# Side-chain swaps in a minibinder against archaeal Cas2

An aspartate sits at one edge of a largely hydrophobic β-sheet surface on the target, the archaeal CRISPR-associated endoribonuclease Cas2 1. A 74-residue minibinder lays two helices across this site. All structures and binding outcomes here are computed predictions, not assay results.

Target sequence: MLHLVVYDISDDGSRARLAKLLEKFGLQRVQYSAFRGELNPNDREVLARQVGKFVRDDRDCIFIIPLCQRCSSTAIVISNTGVELVKEKGVEFV

Starting binder: NNLSRADVRRKMEKLARAVAVTSALEVSYSQEVKYEIGEQAWRSFAEVYPGLTEEDRRAFFEAFEEALREAEAQ

Computed backbone of the complex, before any changes:
Amino acid sequence: MLHLVVYDISDDGSRARLAKLLEKFGLQRVQYSAFRGELNPNDREVLARQVGKFVRDDRDCIFIIPLCQRCSSTAIVISNTGVELVKEKGVEFV
Amino acid sequence: NNLSRADVRRKMEKLARAVAVTSALEVSYSQEVKYEIGEQAWRSFAEVYPGLTEEDRRAFFEAFEEALREAEAQ
């Protein structure tokens, strides 16, 4: 499934290492701080776990967003406020 | 969470533009599909950054539409 990764990382070194990790997962840069490519569910979960270390400042965030014609897939947001799974119809909270 | 309103706005507009540009690269996607993806991105952002208003939503889609138009115009 096609995914977009958009990030805002304050530290230059961390930002460069994040970009390198995204390339290792086969994603291609489409903007300065945005990558896209195919991720299966396993690789998406592995990537989400590995990118957390790059969020070190309150202003840092990473979005992993599925791009599909009928998107019901979970977006993954990593920020200093936490890691959340965001679905089209509801957030797991029970 | 001590993010300023300006920081949240900047992140919001960055996301909107990235989603638009990436959607434009998918030649098989109809405009309806691109807007559905934009809507999903907005909802994802709004769940993480609470307190957004209709003005913020409007700004998101203005940035999205501008970027989409630019990307599709070549």

That aspartate, target D8, forms salt bridges with binder K11 and K14. Each trial applies its swaps to the best design so far, and swaps always name binder residues.

## Trial 1: Y29V

Y29V replaces a loop tyrosine resting on target Q69. Against the starting design, the variant loses on predicted affinity. Valine keeps no steady contact, probably for lack of reach, and binder T22 and L25 lose target L67 and R36, respectively.

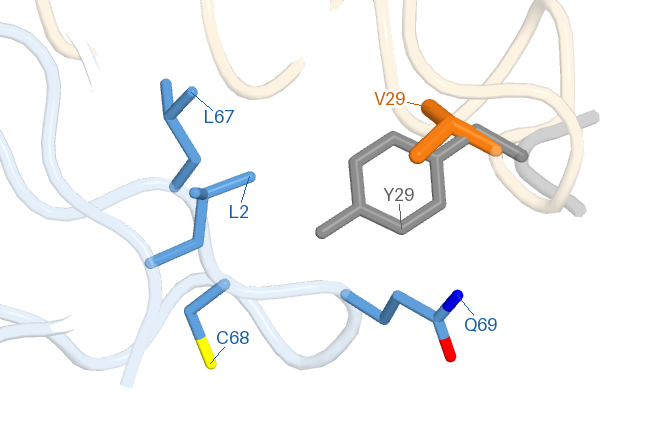
Y29V, with the old side chain gray, the new one orange and target L2, L67, C68 and Q69 blue. Only one of the repeated predictions is pictured each time, with dashes for its possible hydrogen bonds; a bond that most other predictions lack is treated as absent in the text.

## Trial 2: V48P

V48P changes a helix 2 valine lying against target V77. Predicted affinity goes down. Proline meets target V86 instead and, lacking a backbone NH, may distort the helix.

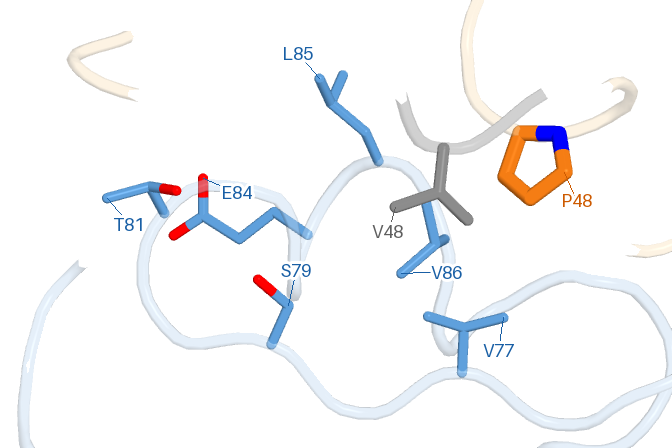
V48P with target V77, E84 and V86.

## Trial 3: V21E/L25F

In helix 1, V21 touches target Q31, and L25 touches target V30 and R36. Compared with the starting design, V21E/L25F produces looser modelled binding. Glutamate hydrogen-bonds to Q31, but phenylalanine finds no lasting partner. The lost packing may outweigh the new bond.

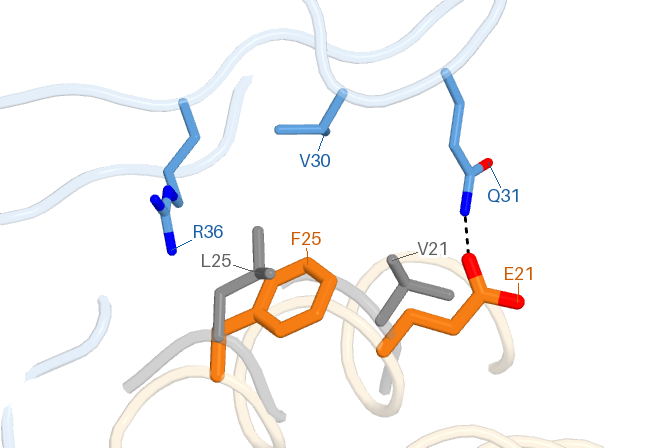
V21E/L25F with target V30, Q31 and R36.

## Trial 4: D7G/K11A

Helix 1 residues D7 and K11 lean on target R59. K11 also bonds to that residue's backbone, pairs with target D8 and touches C61. D7G/K11A impairs predicted binding. Glycine holds no contact and alanine only grazes C61. Losing the salt bridge plausibly matters, although glycine may also weaken the helix.

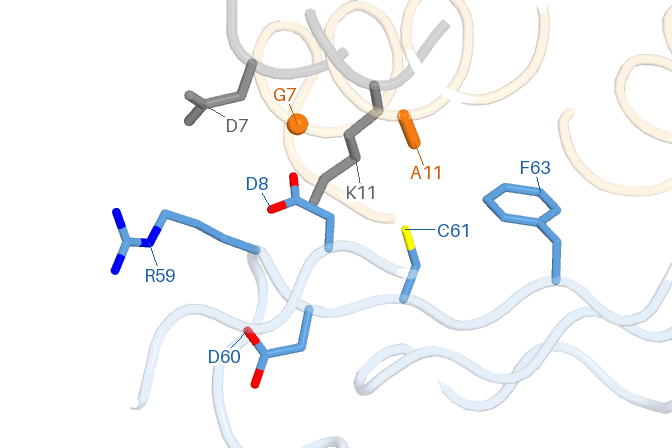
D7G/K11A with target D8, R59 and C61.

## Trial 5: E36R/Q40V

In helix 2, E36 has no steady partner, and Q40 only brushes target C71, S72 and E88. Against the starting design, E36R/Q40V wins on predicted affinity and is carried forward.

Binder R36 forms a salt bridge with target E88 and a hydrogen bond to the Q69 backbone, while binder V40 also packs against E88. Offering this acidic residue a positive partner probably offsets some lost helix 1 packing, but neither swap is tested alone.

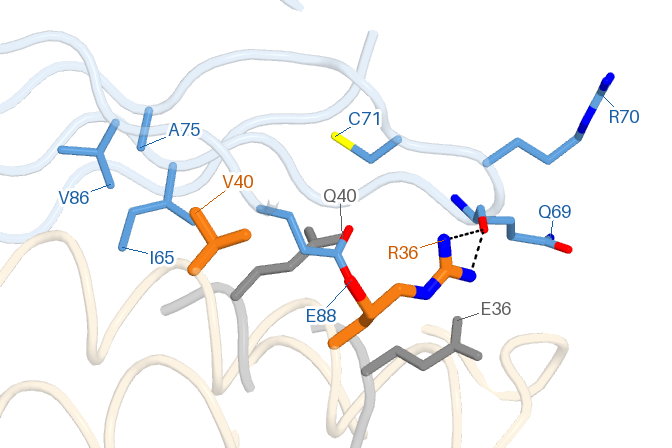
E36R/Q40V with target Q69, C71 and E88.

## Trial 6: I37L/R43V

Also in helix 2, I37 rests on target L67, and R43 skims target V86, K87, K89 and G90. Predicted affinity for I37L/R43V goes down. Leucine retains L67, valine only grazes V86, and binder S44 loses target F63. Removing a long polar side chain or altering the helix's fit could be responsible.

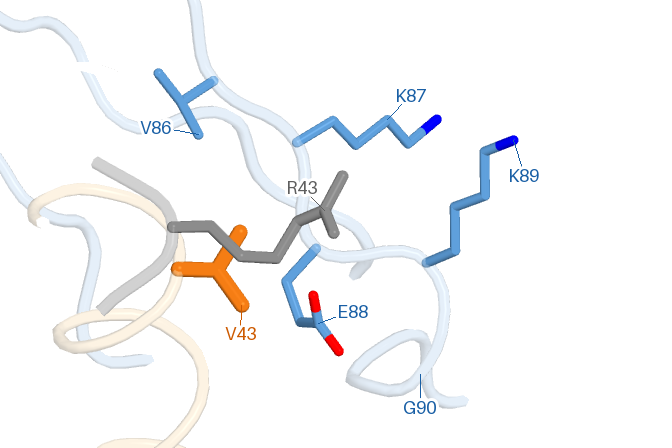
R43V with target V86 through G90.

## Trial 7: L15M/R36L

Helix 1 residue L15 sits on target V6 and F63, while binder R36 engages target Q69 and E88. Compared with the best design so far, L15M/R36L produces much looser modelled binding. The binder cannot be placed reliably. Leucine cannot make arginine's polar bonds, a likely cost, and flexible methionine may add another.

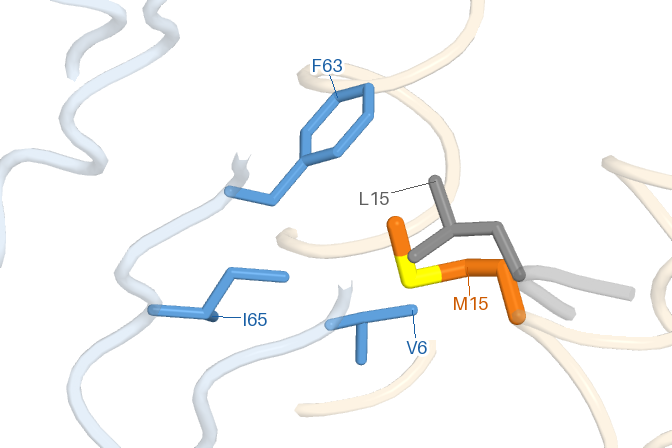
L15M with target V6, F63 and I65.

## Trial 8: L15Y/R43E

L15Y/R43E changes the same leucine over target V6 and F63, along with the arginine near target V86 and K87. The pair greatly impairs predicted binding, leaving the complex's geometry uncertain. Tyrosine may crowd the sheet, and glutamate may be repelled by target E88.

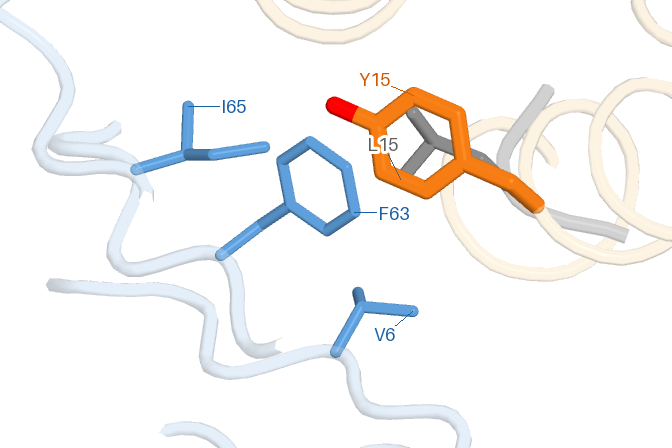
L15Y with target V6, F63 and I65.

## Trial 9: V48P

V48P returns in the E36R/Q40V background, where the valine contacts target C61, V77 and S79. Against the best design so far, it loses heavily on predicted affinity. No dependable binding mode emerges. Helix distortion would fit both proline trials.

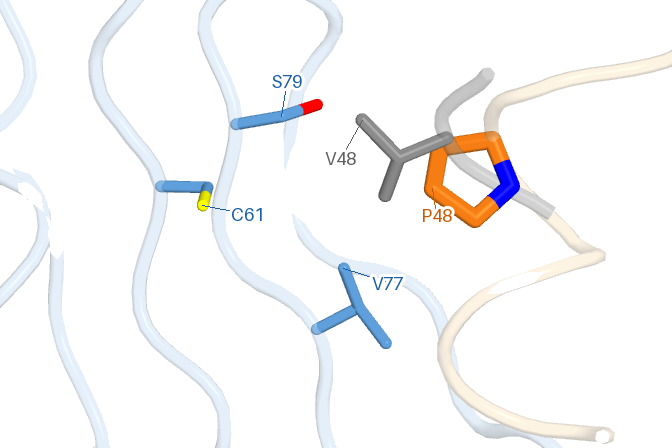
V48P with target C61, V77 and S79.

## Trial 10: K11S/Y49L

Binder K11 bonds to target D8 and the R59 backbone, and binder loop residue Y49 lightly touches target C61. Predicted affinity for K11S/Y49L goes down sharply, and the binder's position is unresolved. As in trial 4, lysine's salt bridge is a plausible loss, but a second swap again clouds the cause.

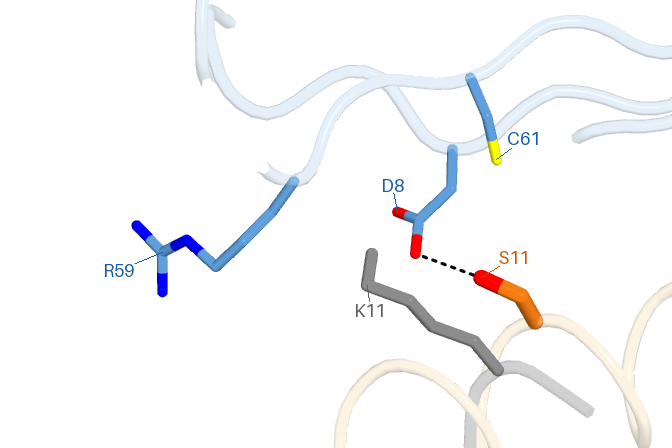
K11S with target D8, R59 and C61.

## Trial 11: V40L

V40L lengthens a helix 2 side chain that contacts only target E88. Compared with the best design so far, it produces tighter modelled binding and is kept.

Leucine reaches target P66, A75 and V86 as well as E88, and binder R36 gains a hydrogen bond to the backbone of target C68. The extra carbon appears to let this side chain fill a mostly nonpolar hollow beyond valine's reach.

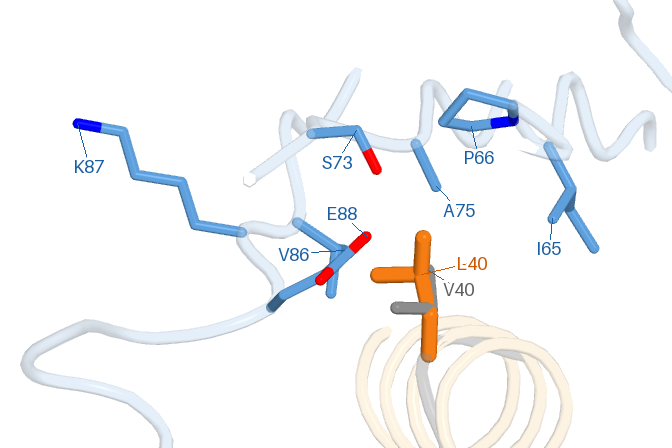
V40L with target P66, A75, V86 and E88.

## Trial 12: K14E

K14E reverses the charge of a helix 1 lysine bonded to target D8 and the Y7 backbone. The swap impairs predicted binding. Both bonds disappear and glutamate lies close to D8, so repulsion probably replaces attraction.

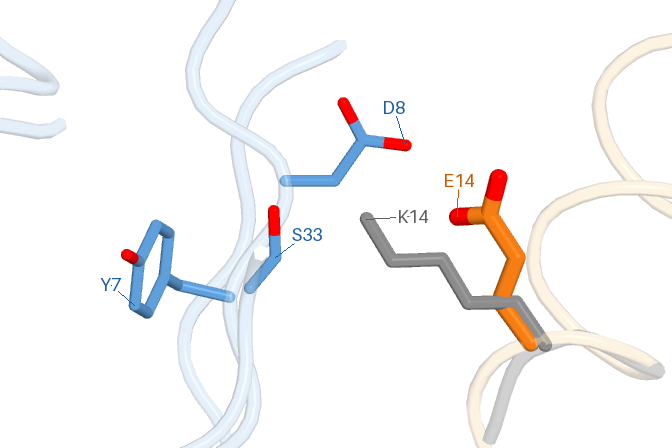
K14E with target Y7, D8 and S33.

## Trial 13: R36D/I37D

Binder R36 holds target E88 and the C68 and Q69 backbone, while binder I37 covers target L67. Against the best design so far, R36D/I37D loses by a wide margin on predicted affinity. D36 scarcely reaches E88, and D37 still meets L67. Lost polar bonds and a charge pressed against leucine are both likely penalties.

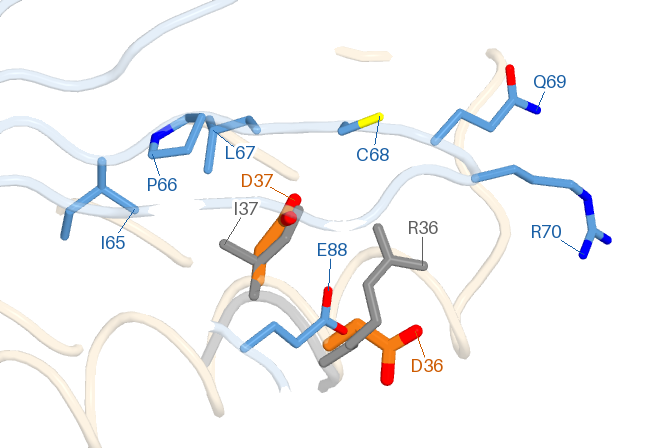
R36D/I37D with target L67, C68, Q69 and E88.

## Trial 14: K14E/E26H

Binder K14 engages target Y7 and D8, and binder loop residue E26 touches target L2 and pairs with target R36. Predicted affinity for K14E/E26H goes down steeply, with no trustworthy placement. The drop exceeds that of K14E alone, suggesting that E26 contributes too.

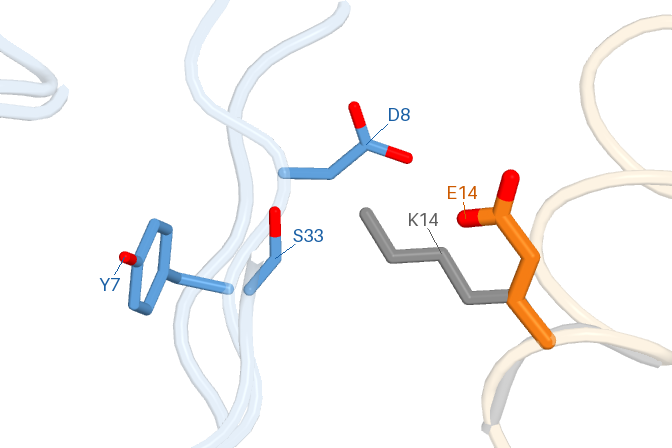
K14E with target Y7, D8 and S33, the variant overlaid on the earlier design's pose.

## Trial 15: L25I/L40I

Binder L25 now only brushes target V30 and R36, whereas L40 nestles among target P66, A75, V86 and E88. Compared with the best design so far, L25I/L40I produces much looser modelled binding. I25 has no steady contact, and I40 retains only E88, as valine did. Branching next to the backbone seems to suit position 40 poorly, though L25I may share the blame.

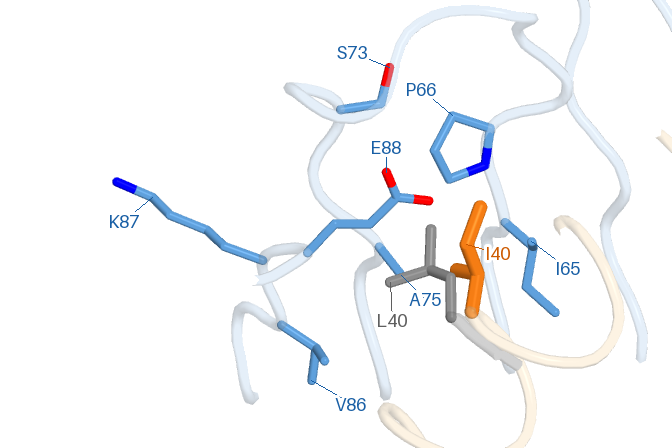
L40I with target P66, A75, V86 and E88.

## Trial 16: E26S/S44I

Binder E26 contacts target L2 and R36, and S44 in helix 2 lies against target F63. E26S/S44I severely impairs predicted binding, and no convincing complex results. Serine cannot supply the salt bridge, and isoleucine may be too bulky beside F63.

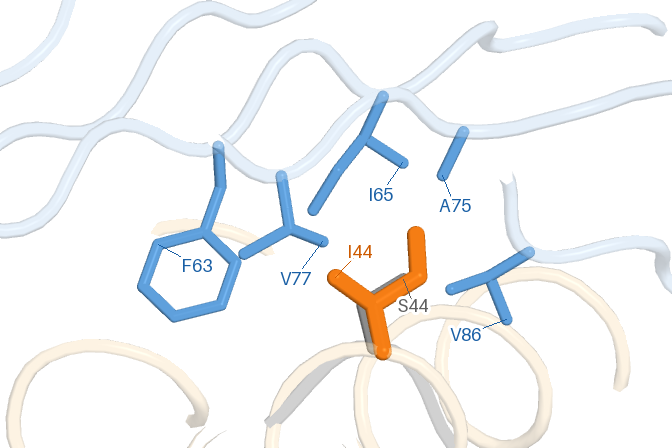
S44I with target F63, I65 and A75, the variant overlaid on the earlier design's pose.

## Trial 17: T22A/E47V

T22 in helix 1 touches target L4 and R36. E47 in helix 2 lies against target V86 and the similarly charged E84. Against the best design so far, T22A/E47V wins on predicted affinity and is kept. Alanine retains L4, and valine retains both E84 and V86. Relief of charge repulsion is a likely reason, although the swaps are not separated.

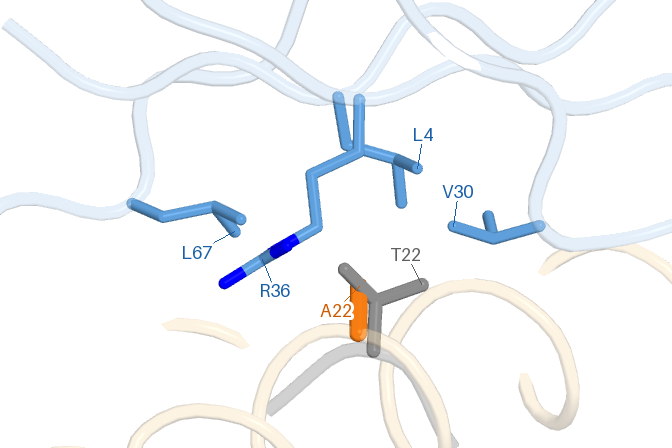
T22A with target L4, V30, R36 and L67.

## The final design

The overall best design carries T22A/E36R/Q40L/E47V, from trials 5, 11 and 17. It is predicted to bind far better than the start, through a confidently modelled interface.

Final binder: NNLSRADVRRKMEKLARAVAVASALEVSYSQEVKYRIGELAWRSFAVVYPGLTEEDRRAFFEAFEEALREAEAQ

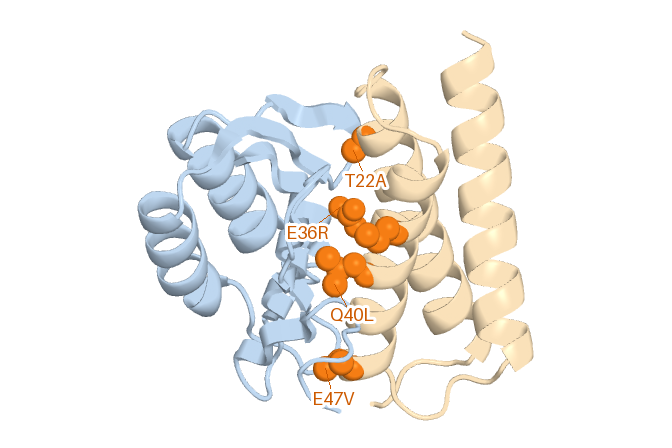
The final complex, with the target pale blue, the binder pale orange and side chains changed from the start as orange spheres.

## What this target wants from a binder

The predictions favor complementary charges around a nonpolar centre. Binder lysines 11 and 14 face target D8, glutamate 26 faces target R36, and arginine 36 links target E88 to the C68 and Q69 backbone. Among these, only position 14 is tested alone.

For packing, they favor leucine at binder position 40, which reaches target P66, A75 and V86 where valine and isoleucine do not. The best design also keeps L15 on target V6 and F63, Y29 on target Q69, I37 on target L67 and V48 on target V77. Small residues at 22 and 44 and an uncharged one at 47 fit, on the evidence of paired swaps.

The predictions argue against acidic side chains near target D8, E84 or E88, a charge against target L67, shortening binder Y29 to valine, and proline at binder position 48.